# Substitutions in an antibody Fv against 2-phospho-L-lactate guanylyltransferase

Target, 2-phospho-L-lactate guanylyltransferase: MQATSYTYDPETRSGQVLLDDGTPVPFDGAAFDAGGLRLLRPGQRVRIETEGEGEGRRITLITLQTF

Starting template, numbered sequentially along each chain: VH: QVQLVQSGAEVKKPGASVKVSCKASGYISSLSLIHWVRQAPGQGLEWMGRIFLGSGIAKYAPRLQDRVTMTRDTSTSTVYMELSSLRSEDTAVYYCARLELKQGEDIMVWGQGTTVTVSS VL: DVVMTQSPLSLPVTLGQPASISCKSSQSVQYSTGFIYLNWFQQRPGQSPRRLIYKASKRDSGVPDRFSGSGSGTDFTLKISRVEAEDVGVYYCMQDRRLPDTFGQGTRLEIK

Structure prediction before any mutation:
Amino acid sequence: MQATSYTYDPETRSGQVLLDDGTPVPFDGAAFDAGGLRLLRPGQRVRIETEGEGEGRRITLITLQTF
Amino acid sequence: QVQLVQSGAEVKKPGASVKVSCKASGYISSLSLIHWVRQAPGQGLEWMGRIFLGSGIAKYAPRLQDRVTMTRDTSTSTVYMELSSLRSEDTAVYYCARLELKQGEDIMVWGQGTTVTVSS
Amino acid sequence: DVVMTQSPLSLPVTLGQPASISCKSSQSVQYSTGFIYLNWFQQRPGQSPRRLIYKASKRDSGVPDRFSGSGSGTDFTLKISRVEAEDVGVYYCMQDRRLPDTFGQGTRLEIK
């Protein structure tokens, strides 16, 4: 699914994305590393993979949106 | 520094609607979340909802979702909160607050508040 | 809705002394990743609210380091290491983990 990067802490390689409805969803360093990114900037469109649904949704991978 | 300036005080009768504006004094990012929070006289804070400026999609408190609408006008850097079917219990100060990123930090800025009085 | 319960509701404090405010949530406000969606706000008399702490322990911009937040899961604390006259006001915890966002009932801090 798609989202927008919001916050990113380079020390922990963790942060938050915003879903299209503005819902913040955190990601950890494992999800970031799985996506092969070096860094994220606020406002970048990202592709996320998740487990679970609703309030229990967890990001397992985050990477830049590709065509 | 961006400031949020809200529209002026309003006096309404029960059953009417009110539309409160919240205008940013400078650039406002599409990454901004704008929250609306109200406070009845002598009471605590109540979250009403939020709107994401990037998409224009809003989320509302379930207690209010049948009566509240939040919209944006990106061309004027203004958001609106409209509350319909007003009751005396809606008498409160209405605040807008904005989350924005500045230099990698999450920052919250509040408007000055708008007093809405609902009386017959 | 997640119920946020603060204690005490009234907190008279001597200038220069520490203050501590407890906030308990009816459900966890923490993700399994460890991210905590718990905030603290200050409202001085006659003013708009101001966020002091977000993510349970991070100070907002411009907030003095005498303010600190701690806790996890459902139990959280705001501490002021040395109360100053400008700290008079009402303090609210708020969770934004689960819709709708909800505030505690507030703690009134006064100088005695």

All structures and binding effects here are model predictions, so experiments might show something different.

## Heavy-chain F52I and E100D

Is binding lower or higher after these substitutions?

Prediction: Much lower. Heavy-chain F52 rests against target L18, D21 and G22, while heavy-chain E100 has no stable contact. The variant cannot be placed reliably on the target. Isoleucine may cover this patch less well than a flat ring, though E100D could also contribute.

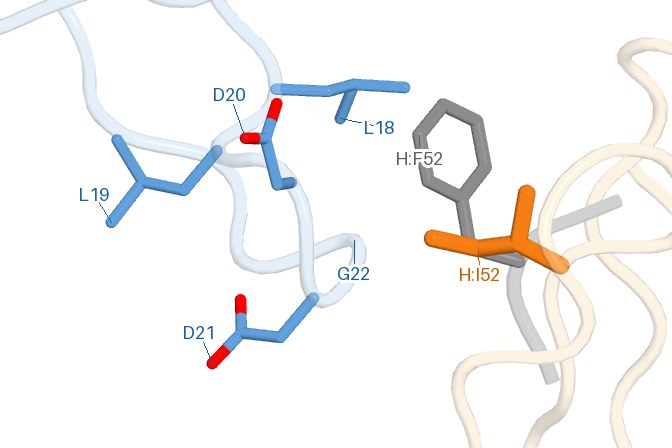
Heavy-chain F52I on the template's pose near target L18, D21 and G22, with the old side chain gray, the new orange and target residues blue. Only one of the repeated predictions is pictured each time, with dashes for its possible hydrogen bonds; the text counts only contacts that most of the models share.

## Light-chain Y31F and T33S

Does this variant bind better or worse than the template?

Prediction: Worse. Light-chain F31 keeps the tyrosine's contact with target P26, but light-chain S33 loses the threonine's glancing contacts with target P26, D28 and R58. Heavy-chain L31 also loses target G43. Either the missing hydroxyl or the missing methyl could matter.

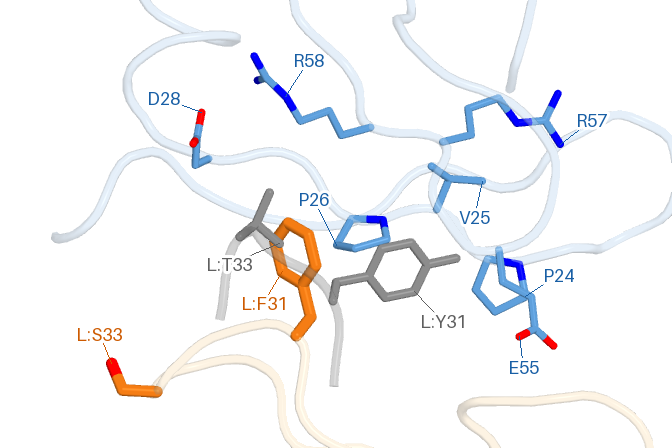
Light-chain Y31F and T33S near target P26, D28 and R58.

## Heavy-chain L33I and R50M

Is this pair affinity-enhancing, affinity-reducing or affinity-neutral?

Prediction: Strongly affinity-reducing. In the template, heavy-chain L33 touches target G22 and heavy-chain R50 hydrogen-bonds to target T23. Methionine cannot replace that donor, a possible reason why no dependable pose emerges.

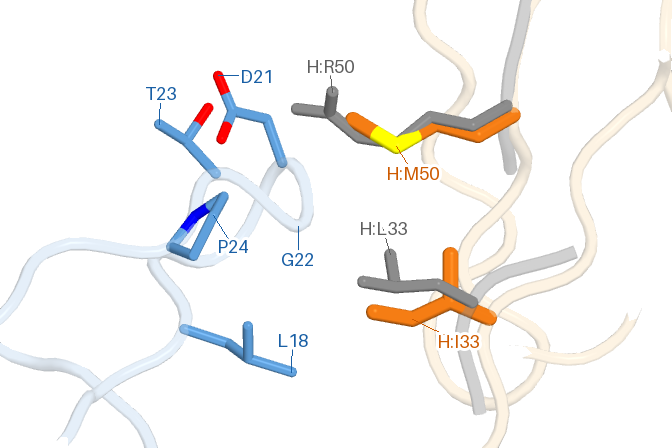
Heavy-chain L33I and R50M on the template's pose near target G22 and T23.

## Heavy-chain L31D and light-chain Y31E

Do these substitutions lower or raise binding?

Prediction: They lower it sharply. Heavy-chain L31 sits against target Y6, P42 and G43, and light-chain Y31 against target P26. The variant's placement is uncertain, plausibly because burying carboxylates on these largely nonpolar surfaces is costly.

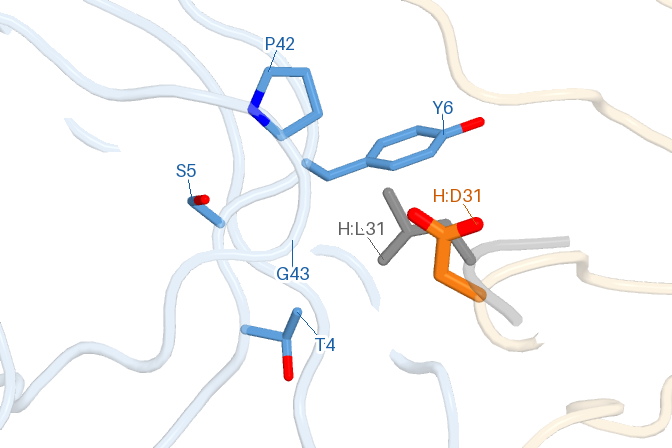
Heavy-chain L31D on the template's pose near target Y6, P42 and G43.

## Heavy-chain L33I and R50F

Does this pair leave binding better or worse?

Prediction: Far worse. No reliable pose replaces the template's contacts with target G22 and T23. Phenylalanine, like methionine, offers bulk without arginine's hydrogen bonding. Both variants also carry heavy-chain L33I, however, so the loss of arginine cannot take sole blame.

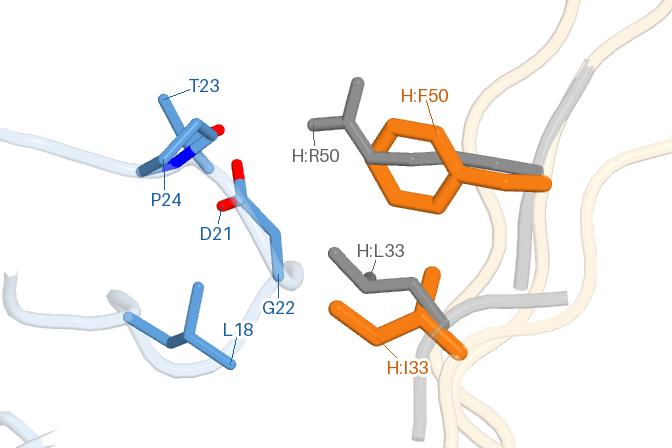
Heavy-chain R50F and L33I on the template's pose near target G22 and T23.

## Heavy-chain D106L and light-chain F35S

Do these substitutions enhance affinity, reduce it or leave it unchanged?

Prediction: They enhance it, and both enter the template. Heavy-chain position 106, in CDR-H3, gives up its hydrogen bond to target Y6 but now packs against both Y6 and T7, while heavy-chain L101 loses its contact with that tyrosine. The smaller light-chain S35 keeps target P26 and releases S14 and G15. Leucine may be easier to bury than aspartate, though the two substitutions are not tested separately.

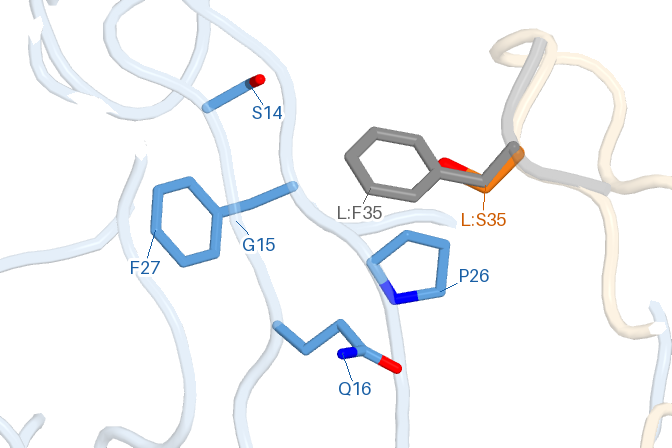
Light-chain F35S near target S14, G15 and P26.

## Light-chain K55S and R97Y

Is binding lower or higher with this pair?

Prediction: Lower. In the current template, light-chain K55 hydrogen-bonds to target Q16, and light-chain R97 to the backbone of target E55. Serine makes no lasting contact, and tyrosine only grazes target E55 and G56. Light-chain Y37 also stops packing against target Q16. Long, flexible donors seem to suit these sites.

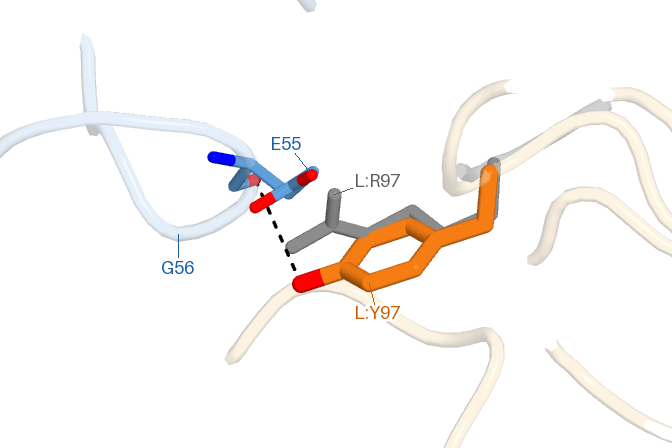
Light-chain R97Y near target E55 and G56.

## Light-chain Y37F and R97Y

Is this variant a better or worse binder than the template?

Prediction: Much worse. Light-chain F37 still meets target P24 and P26 but loses the tyrosine's hydrogen bond and packing with target Q16. R97Y again removes the bond to target E55. Light-chain K55 also loses target Q16, and heavy-chain I57 loses target D20. The drop exceeds that of the previous R97Y variant, suggesting that the light-chain Y37 hydroxyl matters.

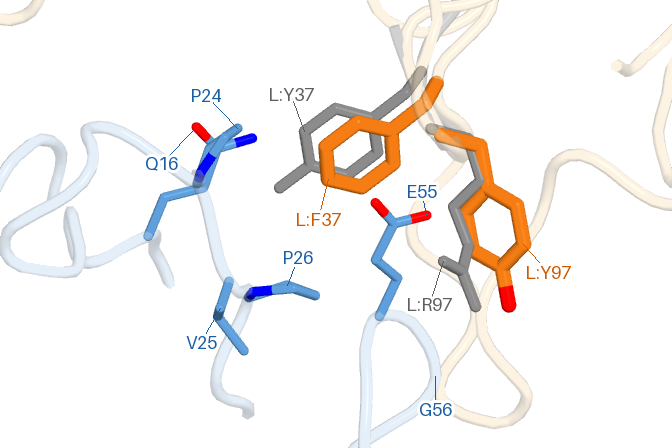
Light-chain Y37F and R97Y near target Q16, P24, P26 and E55.

## Heavy-chain L33Q and F52H

Does this pair count as affinity-enhancing, affinity-reducing or affinity-neutral?

Prediction: Affinity-reducing. Heavy-chain Q33 gains a hydrogen bond to the target G22 backbone, and heavy-chain H52 touches target D21 and G22, but both positions lose target L18. Heavy-chain R50's bond to target T23 disappears too, as does packing on target D20 and Q16. The new polar bond apparently cannot repay these losses.

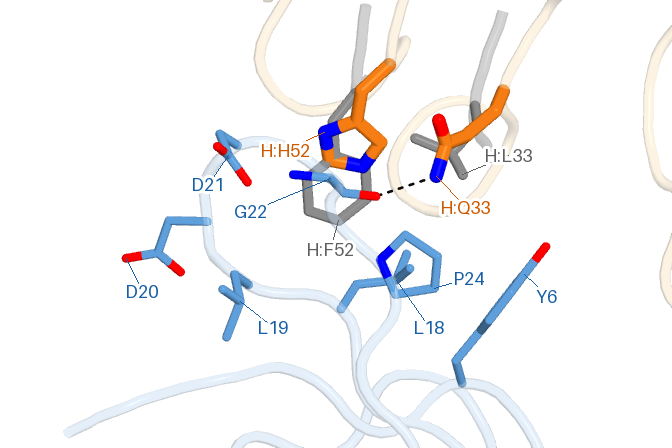
Heavy-chain F52H and L33Q near target L18, D21 and G22.

## Heavy-chain L31H and F52W

Does binding fall or rise with these substitutions?

Prediction: It falls steeply. The variant has no trustworthy pose. Histidine may be too polar for leucine's place beside target Y6 and P42, and tryptophan too large for phenylalanine's place over target L18, D20 and G22.

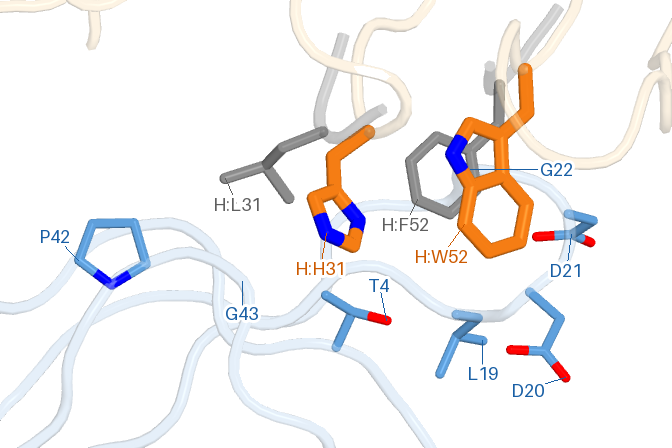
Heavy-chain L31H and F52W on the template's pose near target D20, G22 and P42.

## Heavy-chain L31V and L33K

Is binding better or worse after this pair?

Prediction: Far worse. The binding geometry is left unresolved. Valine may be too short to span target Y6, P42 and G43 as leucine does, while lysine brings charge to a position that lies against target L18 and G22.

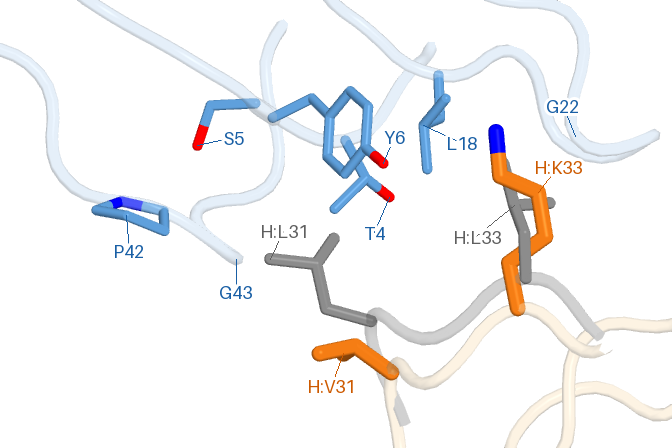
Heavy-chain L31V and L33K on the template's pose near target Y6, L18 and P42.

## Heavy-chain L106S and light-chain Y37L

Is affinity enhanced, reduced or unchanged in this variant?

Prediction: Greatly reduced. No convincing pose is found. Serine probably gives up leucine's packing on target Y6 and T7, and light-chain L37 lacks both the hydroxyl that bonds to target Q16 and the ring that meets target P24 and P26.

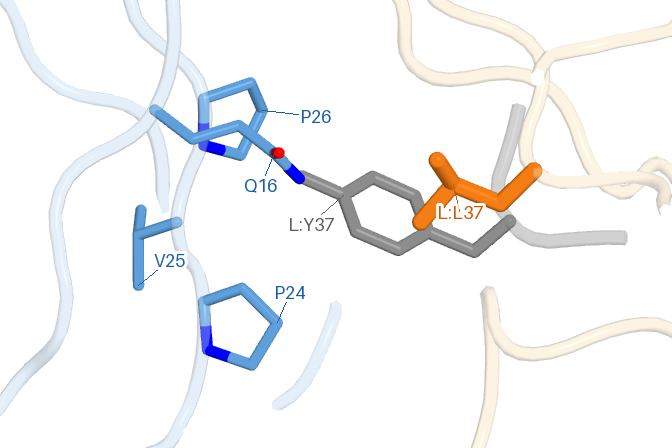
Light-chain Y37L near target Q16, P24 and P26.

## Heavy-chain K59E and light-chain R97H

Is binding lower or higher after these substitutions?

Prediction: Neither; it is essentially the same, and the template stays. The pose changes, however. Heavy-chain K59 forms a salt bridge with target D21, whereas the glutamate pairs with target R41, hydrogen-bonds to Q44 and touches L64. Light-chain position 97 leaves target E55 and only brushes target R47. This says little about how the original pose tolerates either substitution.

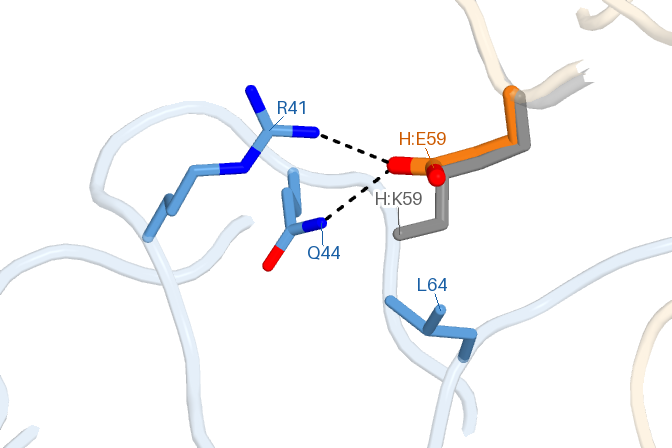
Heavy-chain K59E near target R41, Q44 and L64, with the template laid onto the new pose.

## Heavy-chain G54L and light-chain L99V

Does this variant bind better or worse than the template?

Prediction: Better, and both substitutions are carried forward. Heavy-chain L54 reaches target T4, where glycine makes no stable contact, while light-chain V99 loses a faint touch on target E55. Heavy-chain R50 gains packing on target G22, and heavy-chain K59 loses packing on target D21 but keeps the salt bridge. The added nonpolar surface in CDR-H2 is a plausible cause, though it is not isolated.

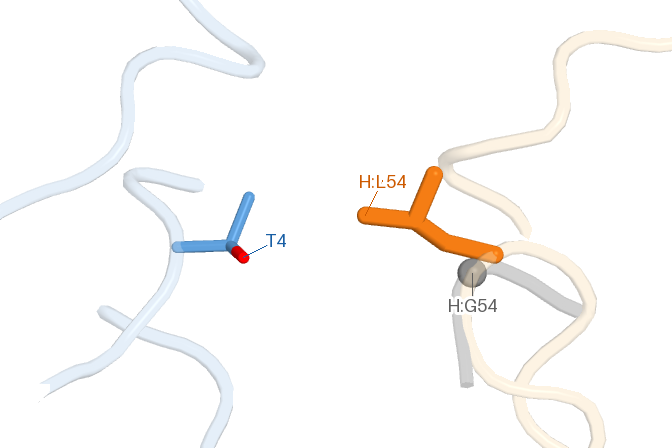
Heavy-chain G54L near target T4.

## Heavy-chain L31Y and light-chain Y31I

Is this pair affinity-enhancing, affinity-reducing or affinity-neutral?

Prediction: Strongly affinity-reducing. The variant cannot be positioned with confidence. Tyrosine may crowd leucine's site at target Y6, P42 and G43, and isoleucine may fit target P26 less well than an aromatic face.

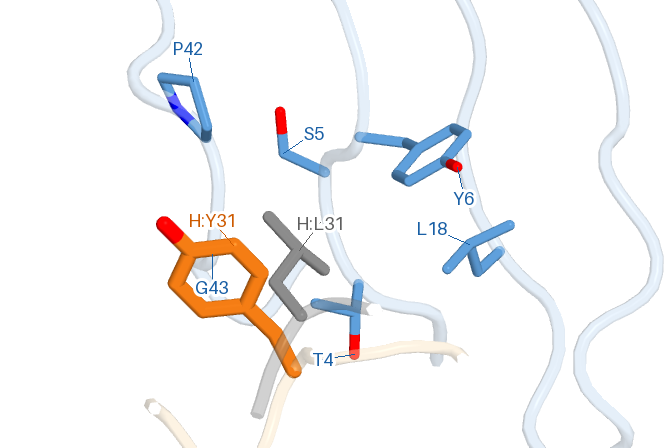
Heavy-chain L31Y near target Y6, P42 and G43.

## Heavy-chain Q103F and light-chain R98Y

Do these substitutions lower or raise binding?

Prediction: Neither; binding looks about equal, and the template is retained. Heavy-chain position 103 makes no steady contact either way. Light-chain Y98 still lies against target E55, without arginine's salt bridge, and the light-chain V99 backbone replaces R97 as a hydrogen-bond partner for that glutamate. New packing of heavy-chain L101 on target Y6 and light-chain T33 on target D28 may offset the loss.

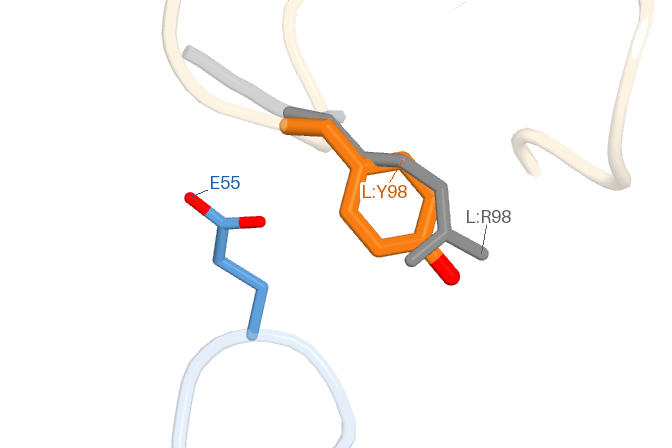
Light-chain R98Y near target E55.

## What this target wants from a binder

The best design carries heavy-chain G54L and D106L with light-chain F35S and L99V. It is predicted to bind far better than the start, with moderate confidence in its interface.

Final sequence: VH: QVQLVQSGAEVKKPGASVKVSCKASGYISSLSLIHWVRQAPGQGLEWMGRIFLLSGIAKYAPRLQDRVTMTRDTSTSTVYMELSSLRSEDTAVYYCARLELKQGELIMVWGQGTTVTVSS VL: DVVMTQSPLSLPVTLGQPASISCKSSQSVQYSTGSIYLNWFQQRPGQSPRRLIYKASKRDSGVPDRFSGSGSGTDFTLKISRVEAEDVGVYYCMQDRRVPDTFGQGTRLEIK

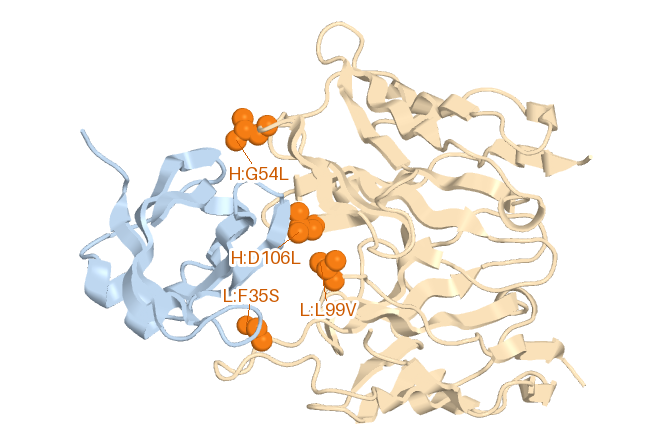
The final complex, with the target pale blue, the binder pale orange and side chains that differ from the start as orange spheres.

On the heavy chain, the predictions favor medium-sized nonpolar side chains: L31 against target Y6, P42 and G43, L54 against target T4, and L106 against target Y6 and T7. Heavy-chain L33 and F52 cover target L18 and G22, beside heavy-chain R50, which donates hydrogen bonds to target G22 and T23.

On the light chain, they favor the rings of Y31 and Y37 against target P26, with hydrogen bonds from Y37 and K55 to target Q16 and from R97 to the target E55 backbone. Light-chain positions 35, 98 and 99 appear more forgiving.

The predictions disfavor adding charge or polarity at heavy-chain 31, 33 and 52, reshaping those side chains, or removing the partners of target Q16 and T23. Because every variant pairs two substitutions, these preferences for single positions remain inferences.